Interviewer: What surface does this minibinder cover on its target, the CARD domain of zebrafish NACHT, LRR and PYD domains-containing protein 1 homolog?

Designer: A largely hydrophobic helical face, edged with charged side chains, and a leucine-rich loop beside it. All structures and changes in binding discussed here are computed, with nothing measured.

Interviewer: The target sequence is: LIKSVENVDTVADKLLQKQIIHEQFYSEIIHHKSTSEESMRKICVIVRKGSAAVKEIFISILLQENPNLLNHLPSSD

The 84-residue starting binder is: SNEAVNKEFIRELKIAARRNPKYRSIFERAVRFLERKLKKEPEMSGSEVLDALFNEIADGSPDAIFVFANAFKLMRKLEREAAQ

The two are predicted to dock like this:
Amino acid sequence: LIKSVENVDTVADKLLQKQIIHEQFYSEIIHHKSTSEESMRKICVIVRKGSAAVKEIFISILLQENPNLLNHLPSSD
Amino acid sequence: SNEAVNKEFIRELKIAARRNPKYRSIFERAVRFLERKLKKEPEMSGSEVLDALFNEIADGSPDAIFVFANAFKLMRKLEREAAQ
């Protein structure tokens, strides 16, 4: 699962493009020696402070980069 | 009504917890949080519910992100169904 979110740099790129994070925070993500999980935690701190619309954009970006997230709740009994 | 949608949301989250042992603890935490929150504010909109849930469970871990993404899709589905 950590490897499935290892494209955190691409997520940060799109969040910057959507103006959800600013360049200083983006630079911290890109140039930081943090793990993908630690970087994602930092992103979630910012997203938590945003509105529900910000959270929807974040989830949409994650699904674009990790399309399996929505299809993993099994419908089997 | 928001209250009816929110009750169905919690019901579906309990089902998801039973069907998904890997994620059960996170689903159950979500259910416990929402039951307390919605007892006090049963008419919260779906957006307000999802906002509160993100703040409670979305800690950046892959499992928490998975649970929240699926909860988000579920709430939007229930809202669409209620509007029809």

The best design at any point is our baseline. What happens with Phe54 to Ser and Phe72 to Tyr?

Designer: Phe54, on binder helix 3, nestles among target Cys44, Val47, Arg48, Lys55 and Phe58, while Phe72, on helix 4, meets target Glu56. The predicted loss is large. No reliable pose emerges, so the new contacts are unknown. Serine probably leaves the pocket empty, though either substitution could contribute.

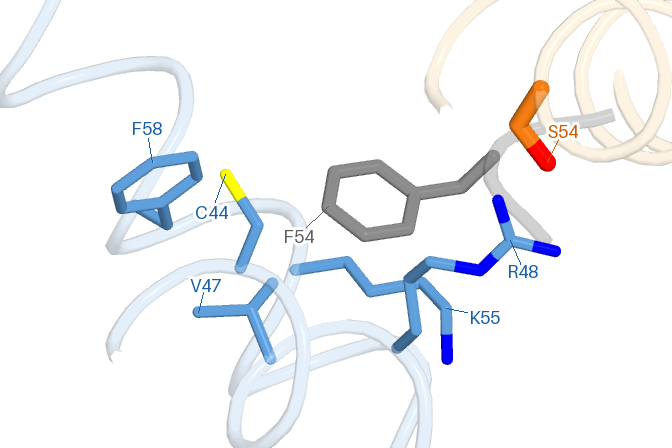
Binder Phe54 to Ser, old side chain gray and new orange, with target Cys44, Val47, Arg48, Lys55 and Phe58 in blue. Each close-up shows one of several predicted models, with close polar atoms joined by dashes; the description keeps to bonds found in a majority of the models.

Interviewer: How about Phe27 to Ile with Asn70 to Val?

Designer: Phe27, on helix 2, grazes target Leu73. Asn70, on helix 4, touches that leucine and hydrogen-bonds to the backbone of target Leu69. The pair is predicted to weaken binding. Ile27 makes no lasting contact, and Val70 meets target Leu70, Leu73 and Ser76 without the bond. Losing the aromatic ring may disturb the binder's own packing.

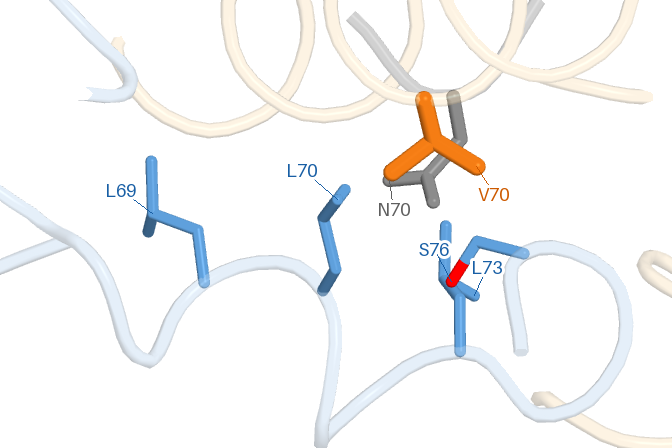
Binder Asn70 to Val, with target Leu69, Leu70, Leu73 and Ser76.

Interviewer: And Phe54 to Glu with Phe66 to Val?

Designer: Phe54 fills its pocket, and Phe66, on helix 4, rests on target Leu69. This variant is predicted to diminish binding. The pose shifts, and Val66 touches target Asn66 and Leu69. Glu54 keeps target Arg48 and forms a salt bridge with Lys55, but loses Cys44, Val47 and Phe58. A charge pair seems a poor replacement for hydrophobic burial.

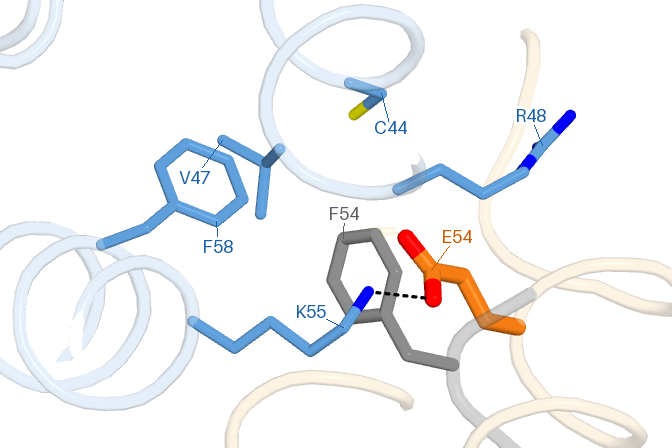
Binder Phe54 to Glu, with target Cys44, Val47, Arg48, Lys55 and Phe58.

Interviewer: What of Phe27 to Lys and Phe66 to Met?

Designer: The rings lie by target Leu73 and Leu69, respectively. Replacing them gives a predicted loss. Met66 reaches target Leu69, His72 and Leu73, but Lys27 has no stable partner. The binder moves and loses hydrogen bonds to target Arg48 and Leu69, which may outweigh the added packing.

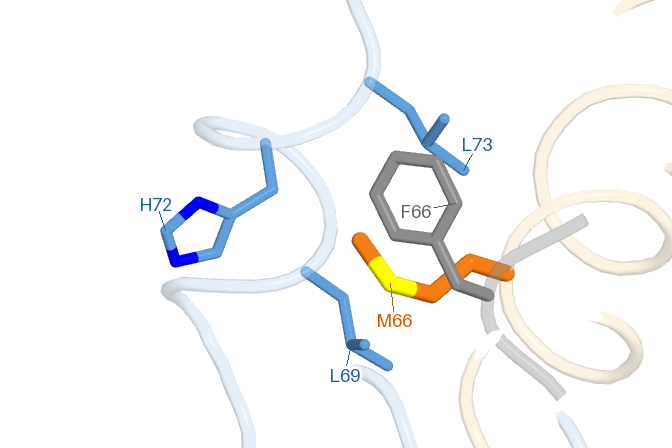
Binder Phe66 to Met, with target Leu69, His72 and Leu73.

Interviewer: What about Phe66 to Ile and Asn70 to Ala?

Designer: Both original residues engage target Leu69, and Asn70 also meets target Leu73. Together the substitutions are predicted to strengthen binding, and they enter the baseline. Ile66 spans both leucines, Ala70 brushes target Leu70 and Leu73, and binder Asn20 and Tyr23 now reach Leu73 too. Smaller side chains may let the target loop settle closer.

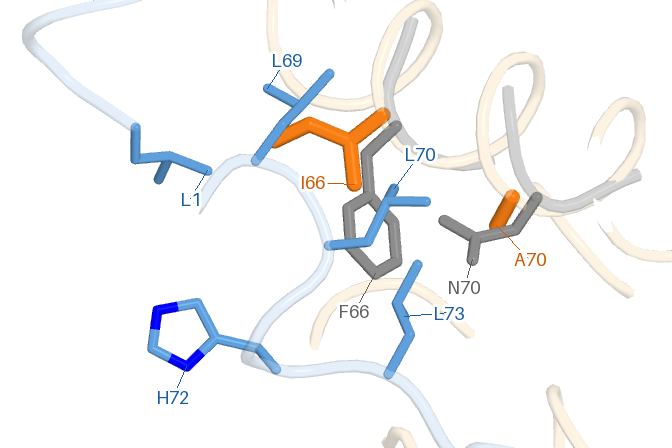
Binder Phe66 to Ile and Asn70 to Ala, with target Leu69, Leu70 and Leu73.

Interviewer: How do Phe54 to Tyr and Asn55 to Glu fare?

Designer: Phe54 occupies the pocket, and neighbouring Asn55 leans on target Arg48. The result is a predicted loss. Tyr54 hydrogen-bonds to the backbone of target Cys44, and Glu55 forms salt bridges with target Arg48 and Lys55, but binder Ala58 loses its backbone bond to Arg48. Stripping water from these polar groups may cost more than their bonds repay.

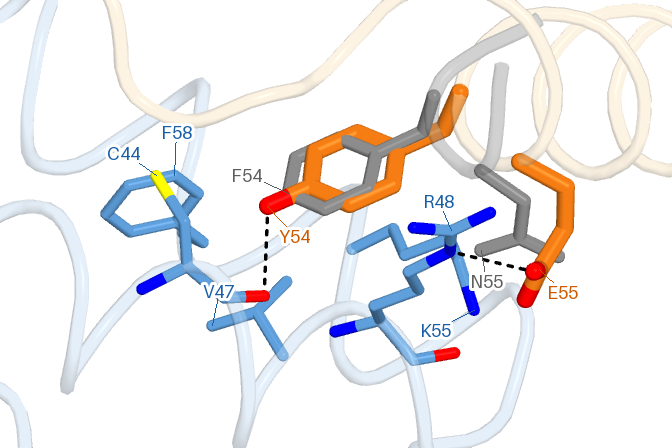
Binder Phe54 to Tyr and Asn55 to Glu, with target Cys44, Arg48 and Lys55.

Interviewer: And Gly60 to Tyr with Arg76 to Asn?

Designer: Gly60, in the loop before helix 4, skims target Glu37, Met40, Arg41 and Cys44. Arg76, on that helix, forms a salt bridge with target Glu56. The changes are predicted to weaken binding. Neither new residue holds on to the target. The missing bridge could be responsible, as could the loss of glycine's flexibility.

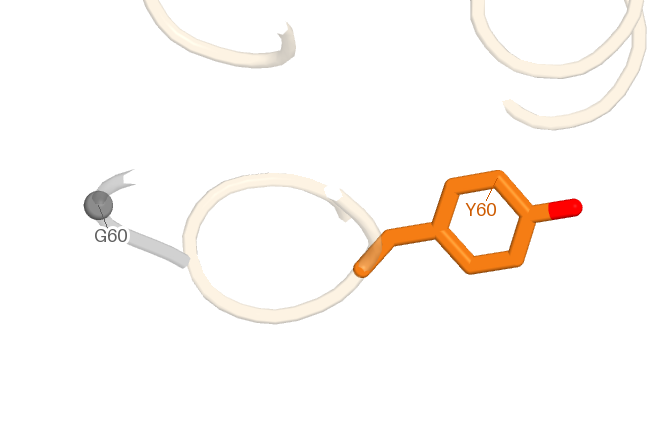
Binder Gly60 to Tyr, with the old binder overlaid on the new pose and no target residue near enough to draw.

Interviewer: What follows from Ile66 to Met and Lys77 to Tyr?

Designer: Ile66 sits against target Leu69 and Leu73, while Lys77, further along helix 4, hydrogen-bonds to the backbone of target Ser76. This is predicted to diminish binding. In a shifted pose, Met66 meets target Leu1, Leu62 and Asn66, and Tyr77 meets target Pro74. Flexible methionine may locate the helix less firmly than isoleucine.

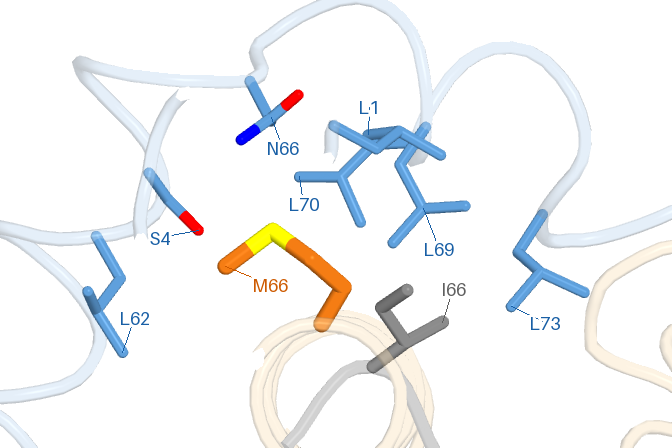
Binder Ile66 to Met, with target Leu1, Leu62, Asn66, Leu69 and Leu73.

Interviewer: Consider Asp59 to Arg, Ser61 to Lys and Phe68 to Leu.

Designer: In the binder loop, Asp59 lightly contacts target Arg41 and Arg48, and Ser61 grazes target Glu37. Phe68, on helix 4, covers target Ile59. Predicted binding is essentially unchanged, so the baseline stays. Arg59 lies against target Arg48 despite their like charges, while Lys61 and Leu68 only brush target Arg41 and Ile59, respectively. New contacts with the target's tail may offset the costs.

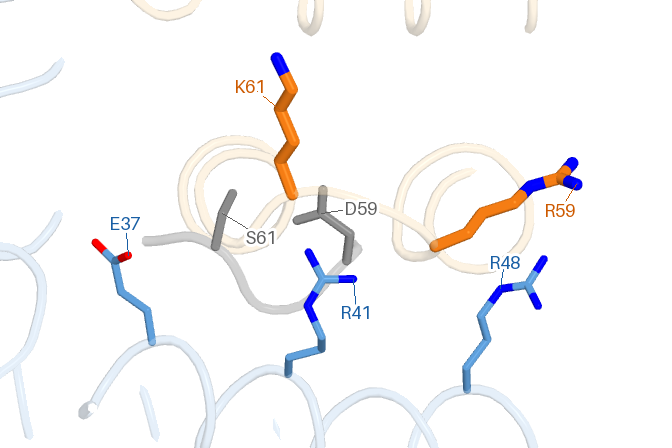
Binder Asp59 to Arg and Ser61 to Lys, with target Glu37, Arg41 and Arg48.

Interviewer: How about Ala70 to Tyr, Lys73 to Val and Arg76 to Lys?

Designer: Ala70 just reaches target Leu70 and Leu73, Lys73 lies across target Leu63 and Leu70, and Arg76 pairs with target Glu56. The combination is predicted to boost binding and becomes the baseline. Tyr70 rests on target Leu73 and hydrogen-bonds to the backbone of target Pro74. Val73 retains target Leu70, and Lys76 keeps the salt bridge. A ring and a nonpolar side chain plausibly suit these leucines, though no substitution can take sole credit.

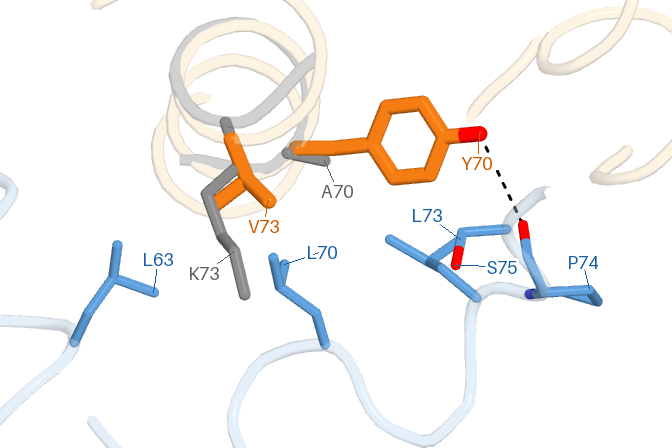
Binder Ala70 to Tyr and Lys73 to Val, with target Leu63, Leu70, Leu73 and Pro74.

Interviewer: What of Asp51 to Gln, Asn55 to Lys and Gly60 to Gln?

Designer: Asp51, on helix 3, touches target Ala52 and pairs with target Lys55. Asn55 has a backbone hydrogen bond to target Arg48, and Gly60 skims target Met40, Arg41 and Cys44. Here there is a large predicted loss. Gln51 bonds to the backbone of target Gly50 and touches target Lys55 without a salt bridge. The binder's new Lys55 lies against target Arg48, and Gln60 finds no regular partner. Making the binder more positive beside this basic patch is a likely cause.

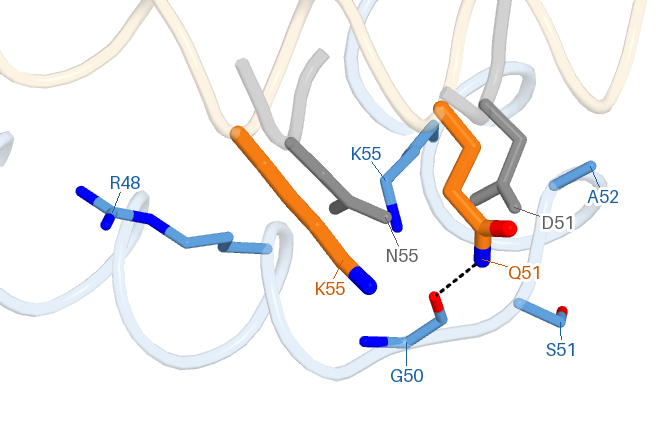
Binder Asp51 to Gln and Asn55 to Lys, with target Arg48, Gly50, Ala52 and Lys55.

Interviewer: And Pro62 to Tyr with Tyr70 to Thr?

Designer: Pro62, at the start of helix 4, grazes target Glu37, while Tyr70 engages target Leu73 and Pro74. The variant is predicted to weaken binding. Tyr62 reaches target Ser4, Glu37 and Met40 and hydrogen-bonds to Ser36, while Thr70 keeps only target Leu73. Those additions may not make up for losing the ring at 70 or a proline suited to starting a helix.

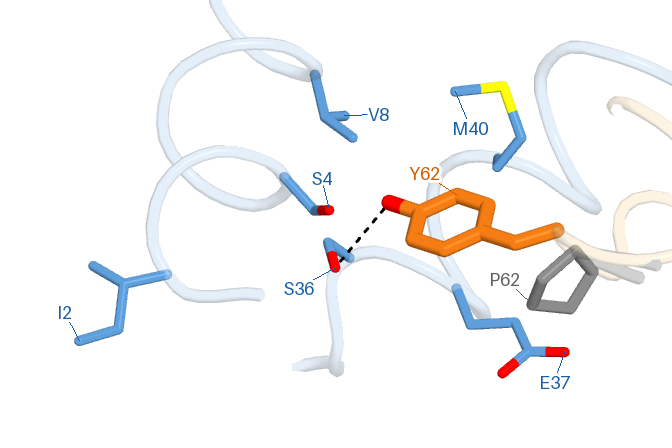
Binder Pro62 to Tyr, with target Ser4, Ser36, Glu37 and Met40.

Interviewer: What happens with Tyr23 to Gln and Gly60 to Thr?

Designer: Tyr23, on helix 2, lies against target His72 and Leu73, hydrogen-bonding to the histidine. Gly60 sits lightly by target Met40, Arg41 and Cys44. A predicted loss follows. Gln23 keeps the histidine but not the leucine, Thr60 brushes target Arg41, and binder Ala58 loses its bond to target Arg48. Less aromatic packing or a strained loop could explain it.

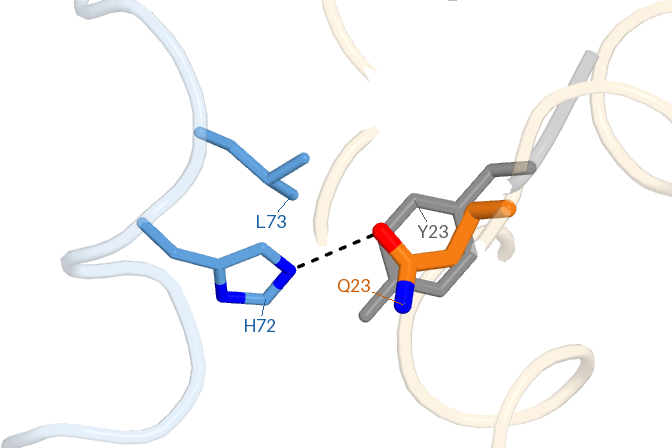
Binder Tyr23 to Gln, with target His72 and Leu73.

Interviewer: Consider Glu12 to Arg, Asn55 to Asp and Glu79 to Ala.

Designer: The glutamates, on helices 1 and 4, have no lasting target contacts, and Asn55 has its backbone bond to target Arg48. Predicted binding stays about level, and the baseline is kept. Arg12 forms a salt bridge with target Asp77, Asp55 keeps its bond and pairs with target Lys55, and Ala79 remains unengaged. Such charge pairs may add little where water competes for them.

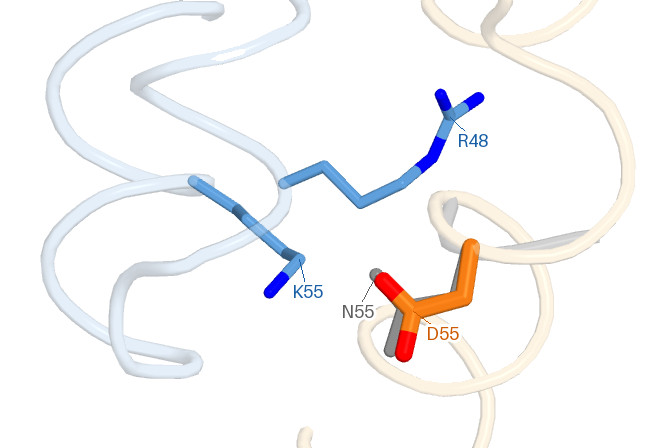
Binder Asn55 to Asp, with target Arg48 and Lys55.

Interviewer: How do Glu56 to Lys and Ala69 to Trp fare?

Designer: The binder's Glu56, on helix 3, grazes target Arg48. Ala69, on helix 4, just reaches target Ile59, Leu63, Leu69 and Leu70. The pair is predicted to diminish binding sharply. Lys56 has no consistent contact. Trp69 presses on those same hydrophobic residues, while binder Arg19, Asn20 and Tyr23 lose contacts with the target loop. Tryptophan may act as a wedge, and the charge reversal near target Arg48 may also hurt.

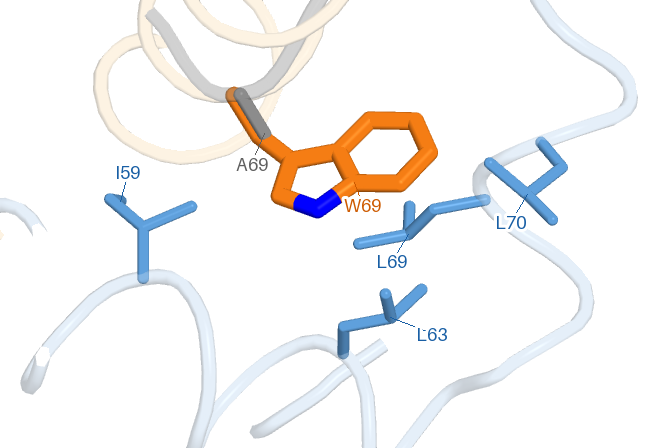
Binder Ala69 to Trp, with target Ile59, Leu63, Leu69 and Leu70.

Interviewer: What about Asn55 to Asp with Lys76 to Arg?

Designer: Asn55 bonds to target Arg48, and Lys76 pairs with target Glu56. This brings a predicted loss. Asp55 trades its bond for a salt bridge with target Lys55, Arg76 keeps the glutamate, and binder Tyr23 and Ile66 lose target His72. The contacts at the substituted sites do not explain the outcome.

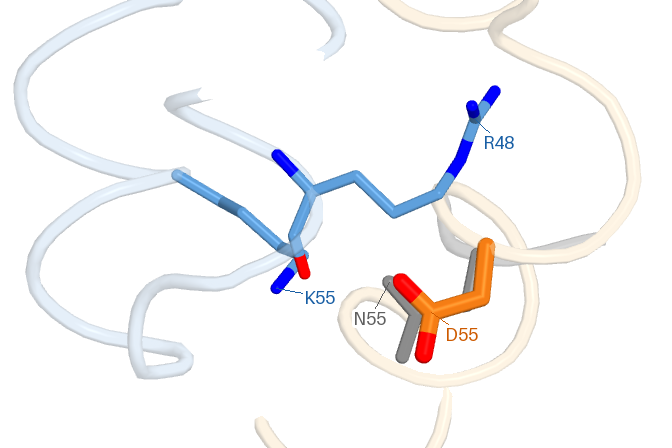
Binder Asn55 to Asp, beside target Arg48 and Lys55.

Interviewer: And Asp51 to Ser with Ala58 to Met?

Designer: Asp51 contacts target Ala52 and pairs with target Lys55, while Ala58, in the loop, has a backbone bond to target Arg48. This is a predicted gain, and both substitutions are kept. Ser51 still touches the alanine and hydrogen-bonds to the lysine. Met58 retains the backbone bond and reaches target Cys44. Added hydrophobic contact may help, and the salt bridge appears dispensable in this combination.

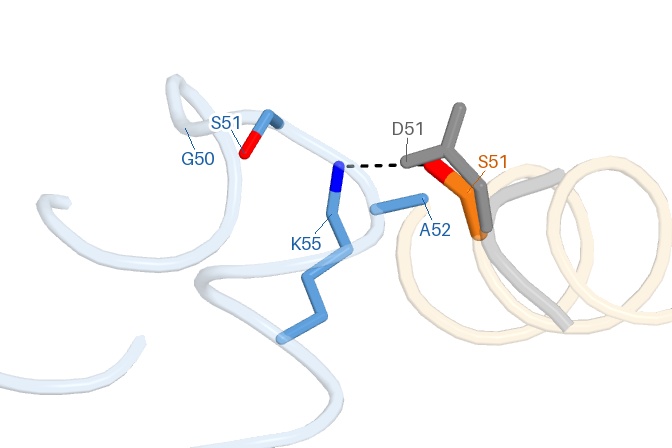
Binder Asp51 to Ser, with target Gly50, Ser51, Ala52 and Lys55.

Interviewer: Which design comes out best overall?

Designer: That one, with a large predicted gain over the start and a confidently modelled interface. It carries Ser51, Met58, Ile66, Tyr70, Val73 and Lys76, and reads: SNEAVNKEFIRELKIAARRNPKYRSIFERAVRFLERKLKKEPEMSGSEVLSALFNEIMDGSPDAIIVFAYAFVLMKKLEREAAQ

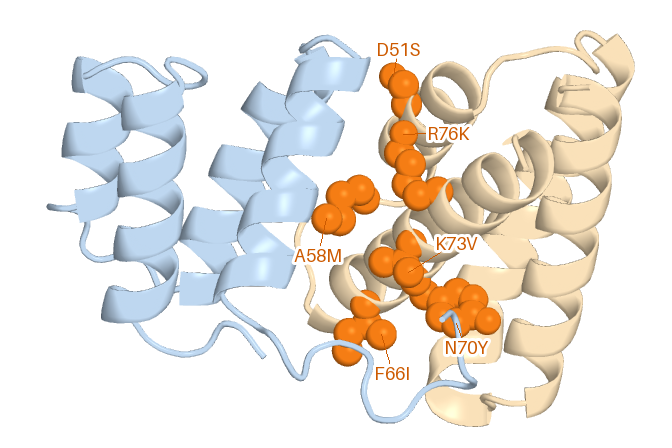
The final complex, target pale blue and binder pale orange, with side chains that differ from the start as orange spheres.

Interviewer: So what does this target want from a binder?

Designer: The predictions favor closely fitted hydrophobic side chains, though the substitutions come in groups, so individual preferences are inferred. On helix 3 and the following loop, that means phenylalanine at 54 against target Val47, Arg48, Lys55 and Phe58, and methionine at 58 on target Cys44. Along helix 4, they favor isoleucine at 66, tyrosine at 70 and valine at 73 against the target's leucine-rich loop, with binder Phe68, Phe72 and a small Ala69 over target Ile59. Binder Tyr23 adds cover for target Leu73. At the edges, they favor serine at 51 and asparagine at 55 for target Lys55, and lysine at 76 for target Glu56.

They disfavor variants with polar groups at binder position 54, bulk at 69, a replacement for Gly60, or lysine at 55 or 56 near target Arg48. Extra salt bridges and hydrogen bonds do not by themselves ensure a predicted gain.